# Substitutions in a minibinder against a UspA domain-containing protein

The target is a UspA domain-containing protein from unclassified Acidobacteriota.

Target sequence: MKVLLAIDDSIFSEAAIRMLVAQNQPGKVTVRVLHVVEPLETPYYPDLTPPYPISLNDIRKKRMNAGRELAARAAETVRAAGYKVESAVRLGHVRTTVVDAAIQWHADLIVVGSHGRKGVKRILLGSVSDYVARHAPCSVQIVRVRKR

Starting binder sequence: MKKKYKIKFDAKKAVIDNKLYFIVRLYIYDDDEDKEVIFILKAKNPKELKSKFEKHFKRFIDQLAKESLNPEELKKQYKIALGLLKEFIKQ

All structures, and all changes in binding between variants, are computed predictions rather than measurements.

## The binder's first helix and third strand

The first mutant changes the binder's first helix: E to L at position 54, K to E at position 55 and F to D at position 60. The starting design, which serves as the template, cannot be placed reliably on the target, so these residues have no assigned contacts. The combination is predicted to weaken binding. The mutant's placement is just as uncertain, leaving no structural explanation.

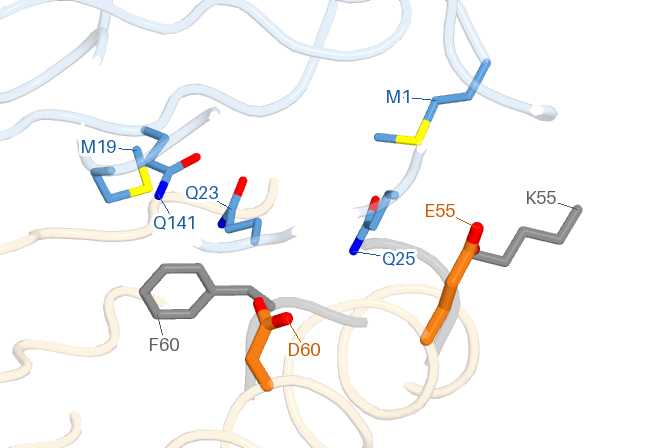
F to D at position 60 and K to E at position 55, near target M19, Q23 and Q141, with old side chains in gray, new ones in orange and target residues in blue. The close-ups each come from a single predicted structure, whose polar contacts are dashed; a bond that most other predictions lack is treated as absent in the text.

The next mutant combines K to W at position 35, in a loop, with I to L at position 38 and I to Y at position 40, in the third strand. The original residues again have no defined partners. These substitutions are predicted to be deleterious. No dependable binding mode emerges, and the template is kept.

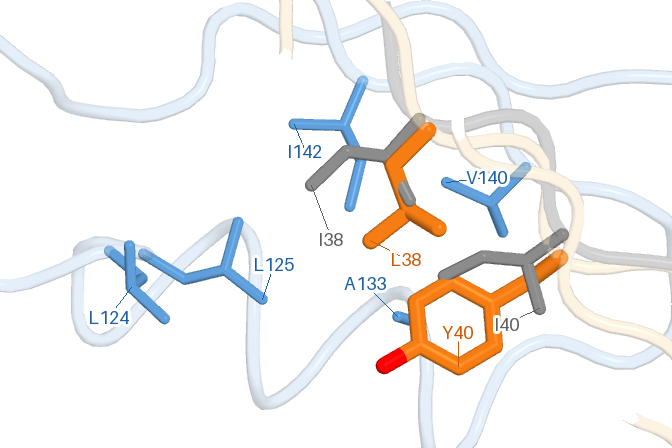
I to Y at position 40 and I to L at position 38, with target L124, L125, A133, V140 and I142.

Another mutant of the unplaced starting design carries K to V at position 35, E to L at position 36 and F to T at position 60. It is predicted to strengthen binding and becomes the template. The binder now has a defined position: its V35 rests against target L124, its L36 forms a backbone hydrogen bond with target R144 and lies along R146, and its T60 hydrogen-bonds to target Q23. The binder's third strand pairs with the target strand spanning V140 to R144. A nonpolar group beside the leucine and a small hydroxyl beside the glutamine plausibly help, although the substitutions cannot be credited separately.

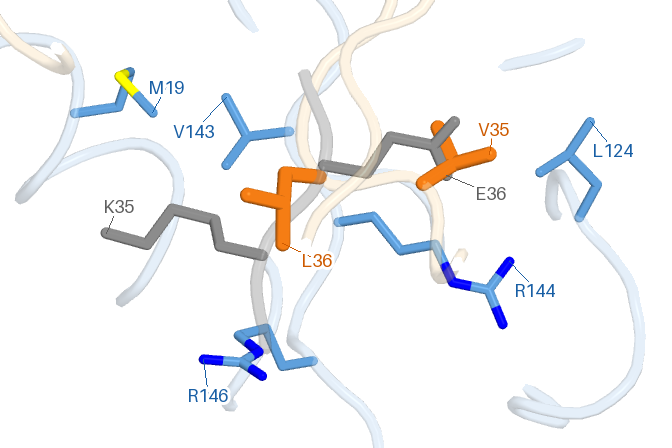
E to L at position 36 and K to V at position 35, with target M19, L124, V143, R144 and R146.

## The paired strands and their flanks

Substitution of I to A at position 38 is tested with K to E at position 52. In the template, I38 hydrogen-bonds through its backbone to target I142, and K52, in the first helix, only grazes target S139. The pair is predicted to be neutral and is not retained. A38 keeps the backbone bond, E52 hydrogen-bonds to S139, and binder K42 gains bonds to the backbone of target A133 and R134. Strand pairing evidently survives a smaller side chain, though the new polar contacts may mask a cost.

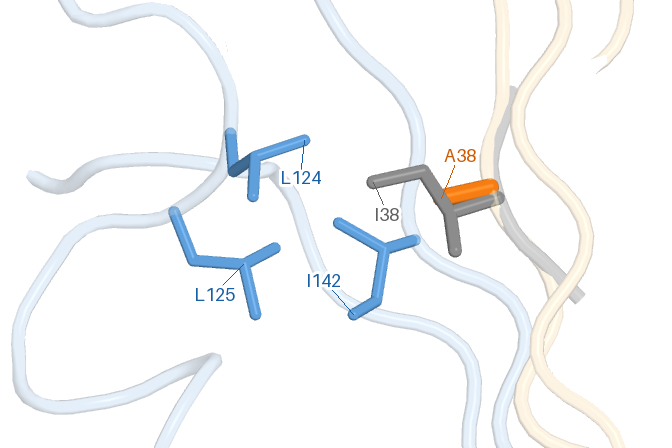
I to A at position 38, with target L124, L125 and I142.

The following mutant has L to E at position 36 and R to N at position 59. Binder L36 pairs with target R144 and contacts R146, while binder R59 lies against target Q23 and Q25 and hydrogen-bonds to the latter. Predicted binding is essentially unchanged, so the template stands. E36 preserves the pairing and forms a salt bridge with R146, and N59 bonds to the backbone of Q23. Among other shifts, binder V37 loses contact with target M19. Since glutamate is the starting residue at position 36, leucine there is probably not essential to the earlier gain.

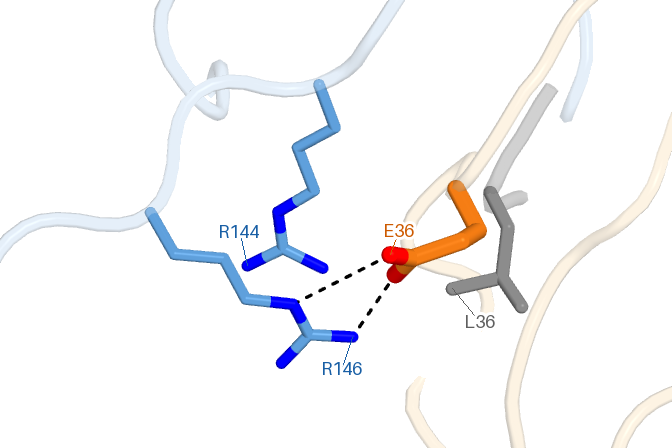
L to E at position 36, with target R144 and R146.

A further mutant combines V to Y at position 35, F to N at position 39 and I to R at position 40. Binder V35 touches target L124, F39 touches Q141, and I40 sits against A133 while pairing with the backbone of V140. The set is predicted to weaken binding sharply, and the binder no longer docks reliably. Placing polar or charged groups where hydrophobic side chains meet the target is a likely cause, but the bulk of tyrosine may also contribute.

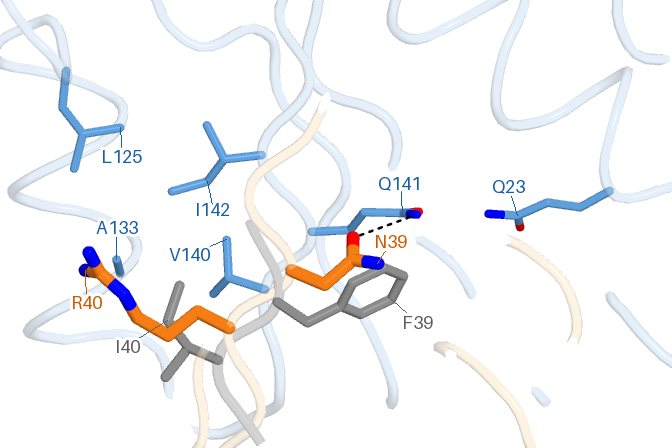
I to R at position 40 and F to N at position 39, with target L125, A133, V140 and Q141.

The surroundings of target R146 are altered by K to E at position 3, D to S at position 30 and L to F at position 36. Binder K3 puts a like charge near this arginine, D30 forms a salt bridge with it, and L36 lies alongside it. The predicted effect is neutral, and the template remains. E3 and S30 scarcely reach R146, whereas F36 keeps both that contact and the backbone bond to target R144. Removing a repulsion may offset losing the salt bridge. Position 36 appears to accept varied side chains, probably because its main role rests on the backbone.

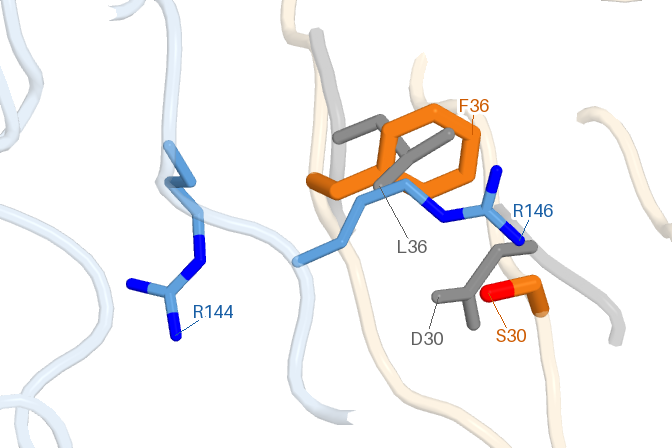
L to F at position 36 and D to S at position 30, with target R144 and R146.

Within the binder's paired strand, I to F at position 38 accompanies F to M at position 39. The original residues pair with target I142 and contact target Q141, respectively. This mutant is predicted to be strongly deleterious, and no reliable complex is obtained. Both replacements are hydrophobic, so shape seems to matter as well as polarity. Position 38 tolerates alanine in an earlier mutant but may lack room for a ring, although methionine at position 39 could also be responsible.

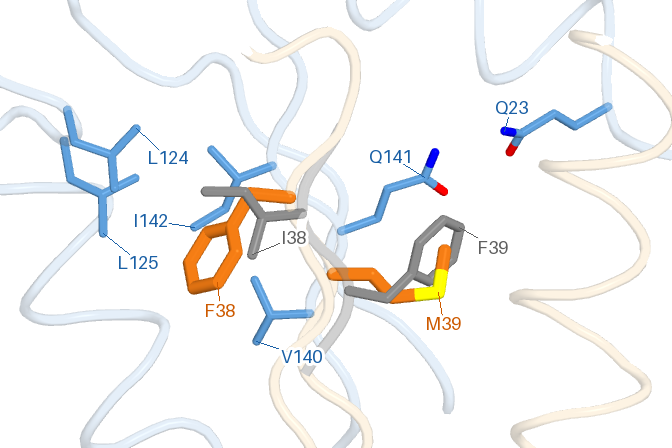
I to F at position 38 and F to M at position 39, with target L124, L125, Q141 and I142.

## The binder's body and the interface rim

A single substitution, A to Q at position 14, affects a first-strand residue with no persistent target contact. It is predicted to be neutral and is not kept. Q14 also stays clear of the target, consistent with the lack of effect. Elsewhere, binder K55 gains contact with target M1 and binder V37 loses M19.

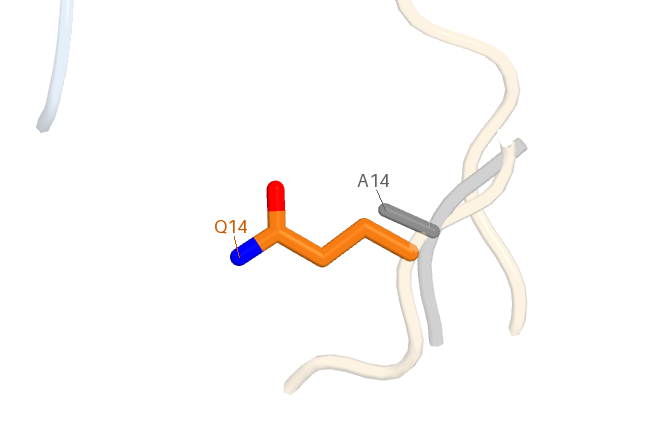
A to Q at position 14, with no target residue close enough to be drawn.

The next mutant pairs V to A at position 24 with V to I at position 35. Binder V24, in the second strand, has no stable partner on the target, while V35 meets target L124. No appreciable change in binding is predicted, and the template is unchanged. A24 stays out of the interface, I35 only brushes target R144, and binder V37 gains contact with target Q141. Either branched residue seems acceptable at position 35.

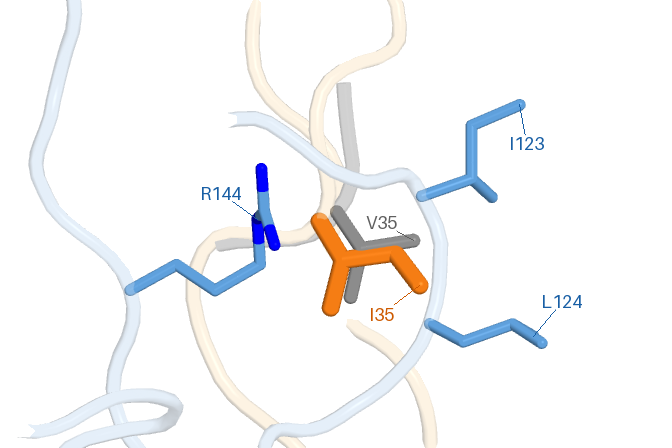
V to I at position 35, with target I123, L124 and R144.

Substitution of V to I at position 37 lengthens a binder side chain that rests on target M19. On its own it is predicted to be neutral, so valine stays. I37 meets the same methionine, and its extra methylene group apparently adds little.

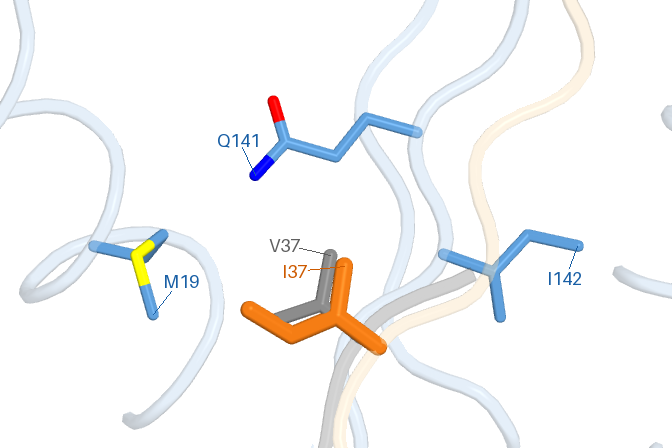
V to I at position 37, with target M19, Q141 and I142.

At the rim, D to Q at position 30 is combined with Q to R at position 63. Binder D30 forms the salt bridge with target R146, and Q63 contacts target A22. Binding is predicted to stay about the same, and neither substitution is adopted. Q30 hydrogen-bonds to the backbone of target K147, while R63 keeps the A22 contact but brings a positive charge near R146. Tolerance of both electrostatic changes suggests that charge matters little here, perhaps because the arginine is exposed to solvent.

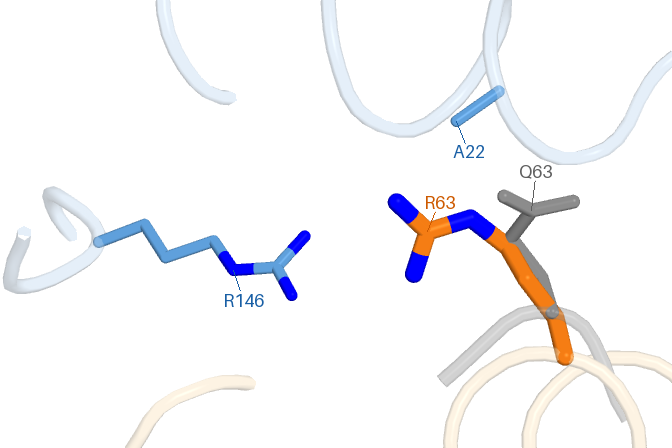
Q to R at position 63, with target A22 and R146.

Another mutant carries F to H at position 9, in the first strand, and A to I at position 81, in the second helix. Neither original residue maintains contact with the target. The pair is predicted to be beneficial and gives the new template. H9 and I81 also lie outside the interface, but target R146 exchanges its salt bridge with binder D30 for one with E67, and binder K3 is no longer close to it. An adjustment of the binder's fold is possible, but direct contacts do not explain the gain.

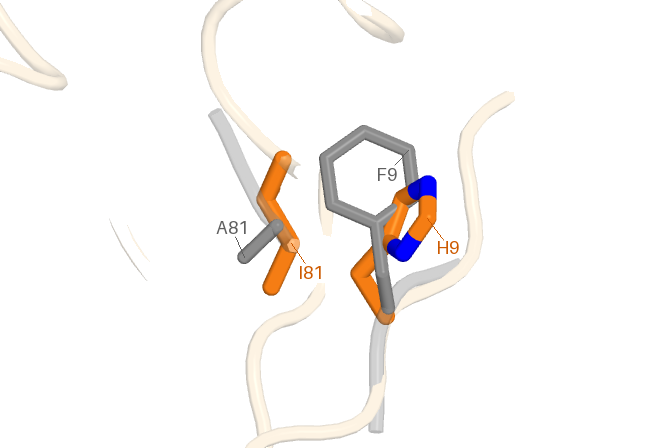
F to H at position 9 and A to I at position 81, with no target residue close enough to be drawn.

## The face around target S139 and Q141

On this template, V to I at position 37 is tested with L to I at position 41. Binder V37 contacts target M19, and L41 just reaches target S139. The mutant is predicted to strengthen binding, and both substitutions are carried forward. I37 now touches target Q141 as well as M19, while I41 remains marginal. Binder F39 gains contacts with target L109 and S139, and binder H56 with target D108. Isoleucine favors strand conformations and may seat this segment better. Because the substitution at position 37 is neutral alone on the earlier template, the gain probably depends on I41 or on the altered background.

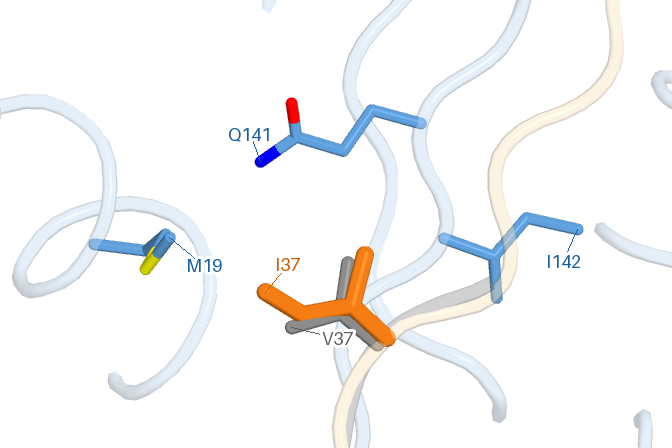
V to I at position 37, with target M19, Q141 and I142.

The following mutant has F to R at position 39 and S to A at position 68. Binder F39 covers target L109, S139 and Q141, whereas S68, in a loop, makes no lasting contact. A large loss of binding is predicted, and the template is retained. A68 stays away from the target. R39 hydrogen-bonds to Q141 but leaves L109 and S139, and the contacts of binder I38 with target L125, I40 with V140 and H56 with D108 also lapse. Arginine is the likelier cause, since a hydrogen bond may not repay the cost of a charge in a partly nonpolar site.

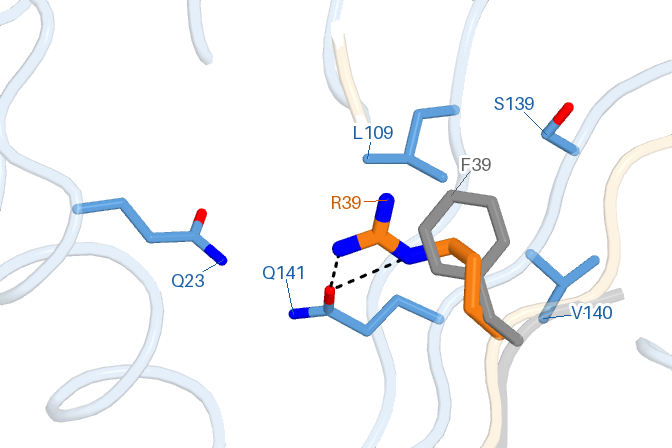
F to R at position 39, with target L109, S139, V140 and Q141.

The same phenylalanine, spanning target L109, S139 and Q141, is changed alone by F to L at position 39. This substitution is predicted to be beneficial and is adopted. L39 keeps only the Q141 contact, while binder F57 now lies against target L109, S139 and V140. The smaller hydrophobic side chain probably makes room for the helix's aromatic ring to cover that patch.

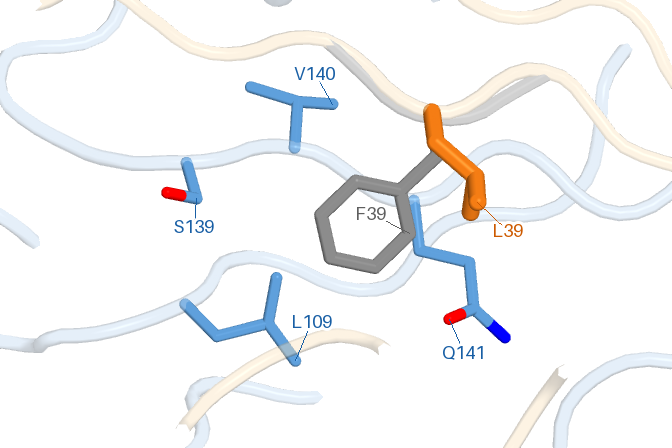
F to L at position 39, with target L109, S139, V140 and Q141.

## The resulting interface

The mutant with L39 is the best design overall. It has a confidently modelled interface and is predicted to bind far more strongly than the starting design. It differs from the start by H9, V35, L36, I37, L39, I41, T60 and I81.

Final binder sequence: MKKKYKIKHDAKKAVIDNKLYFIVRLYIYDDDEDVLIILIIKAKNPKELKSKFEKHFKRTIDQLAKESLNPEELKKQYKIILGLLKEFIKQ

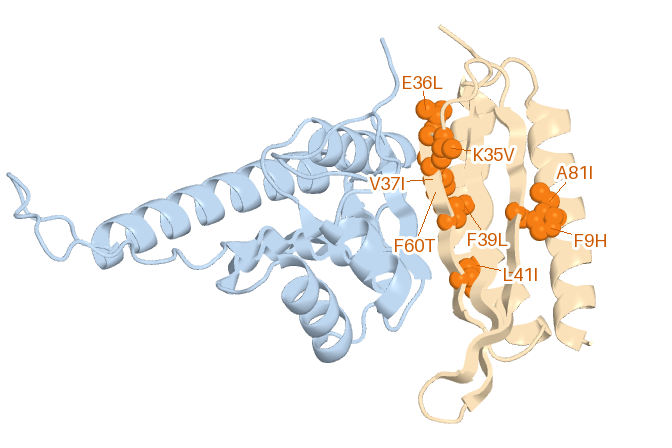
The whole final complex, with the target in pale blue, the binder in pale orange and side chains that differ from the start as orange spheres.

The predictions favor a binder that extends the target's sheet, pairing the backbones of binder positions 36, 38 and 40 with target R144, I142 and V140. Branched aliphatic side chains suit this segment: V35 and I38 against target L124, I38 also against L125, I40 against A133 and V140, and I37 and L39 against Q141. The binder's first helix completes the interface with an aromatic F57 over target L109, a small polar T60 bonded to Q23 and Q141, and polar H56 and R59 bonded to S139 and Q25. Position 36 and the charges around target R146 appear permissive.

The models disfavor mutants with arginine or asparagine at position 39, and those with bulky aromatic residues at positions 35, 38 or 40 or arginine at 40, although each of these is tested only alongside other substitutions. The clearest single preference in the predictions is for leucine over phenylalanine at position 39, which appears to let strand and helix fit against the target together.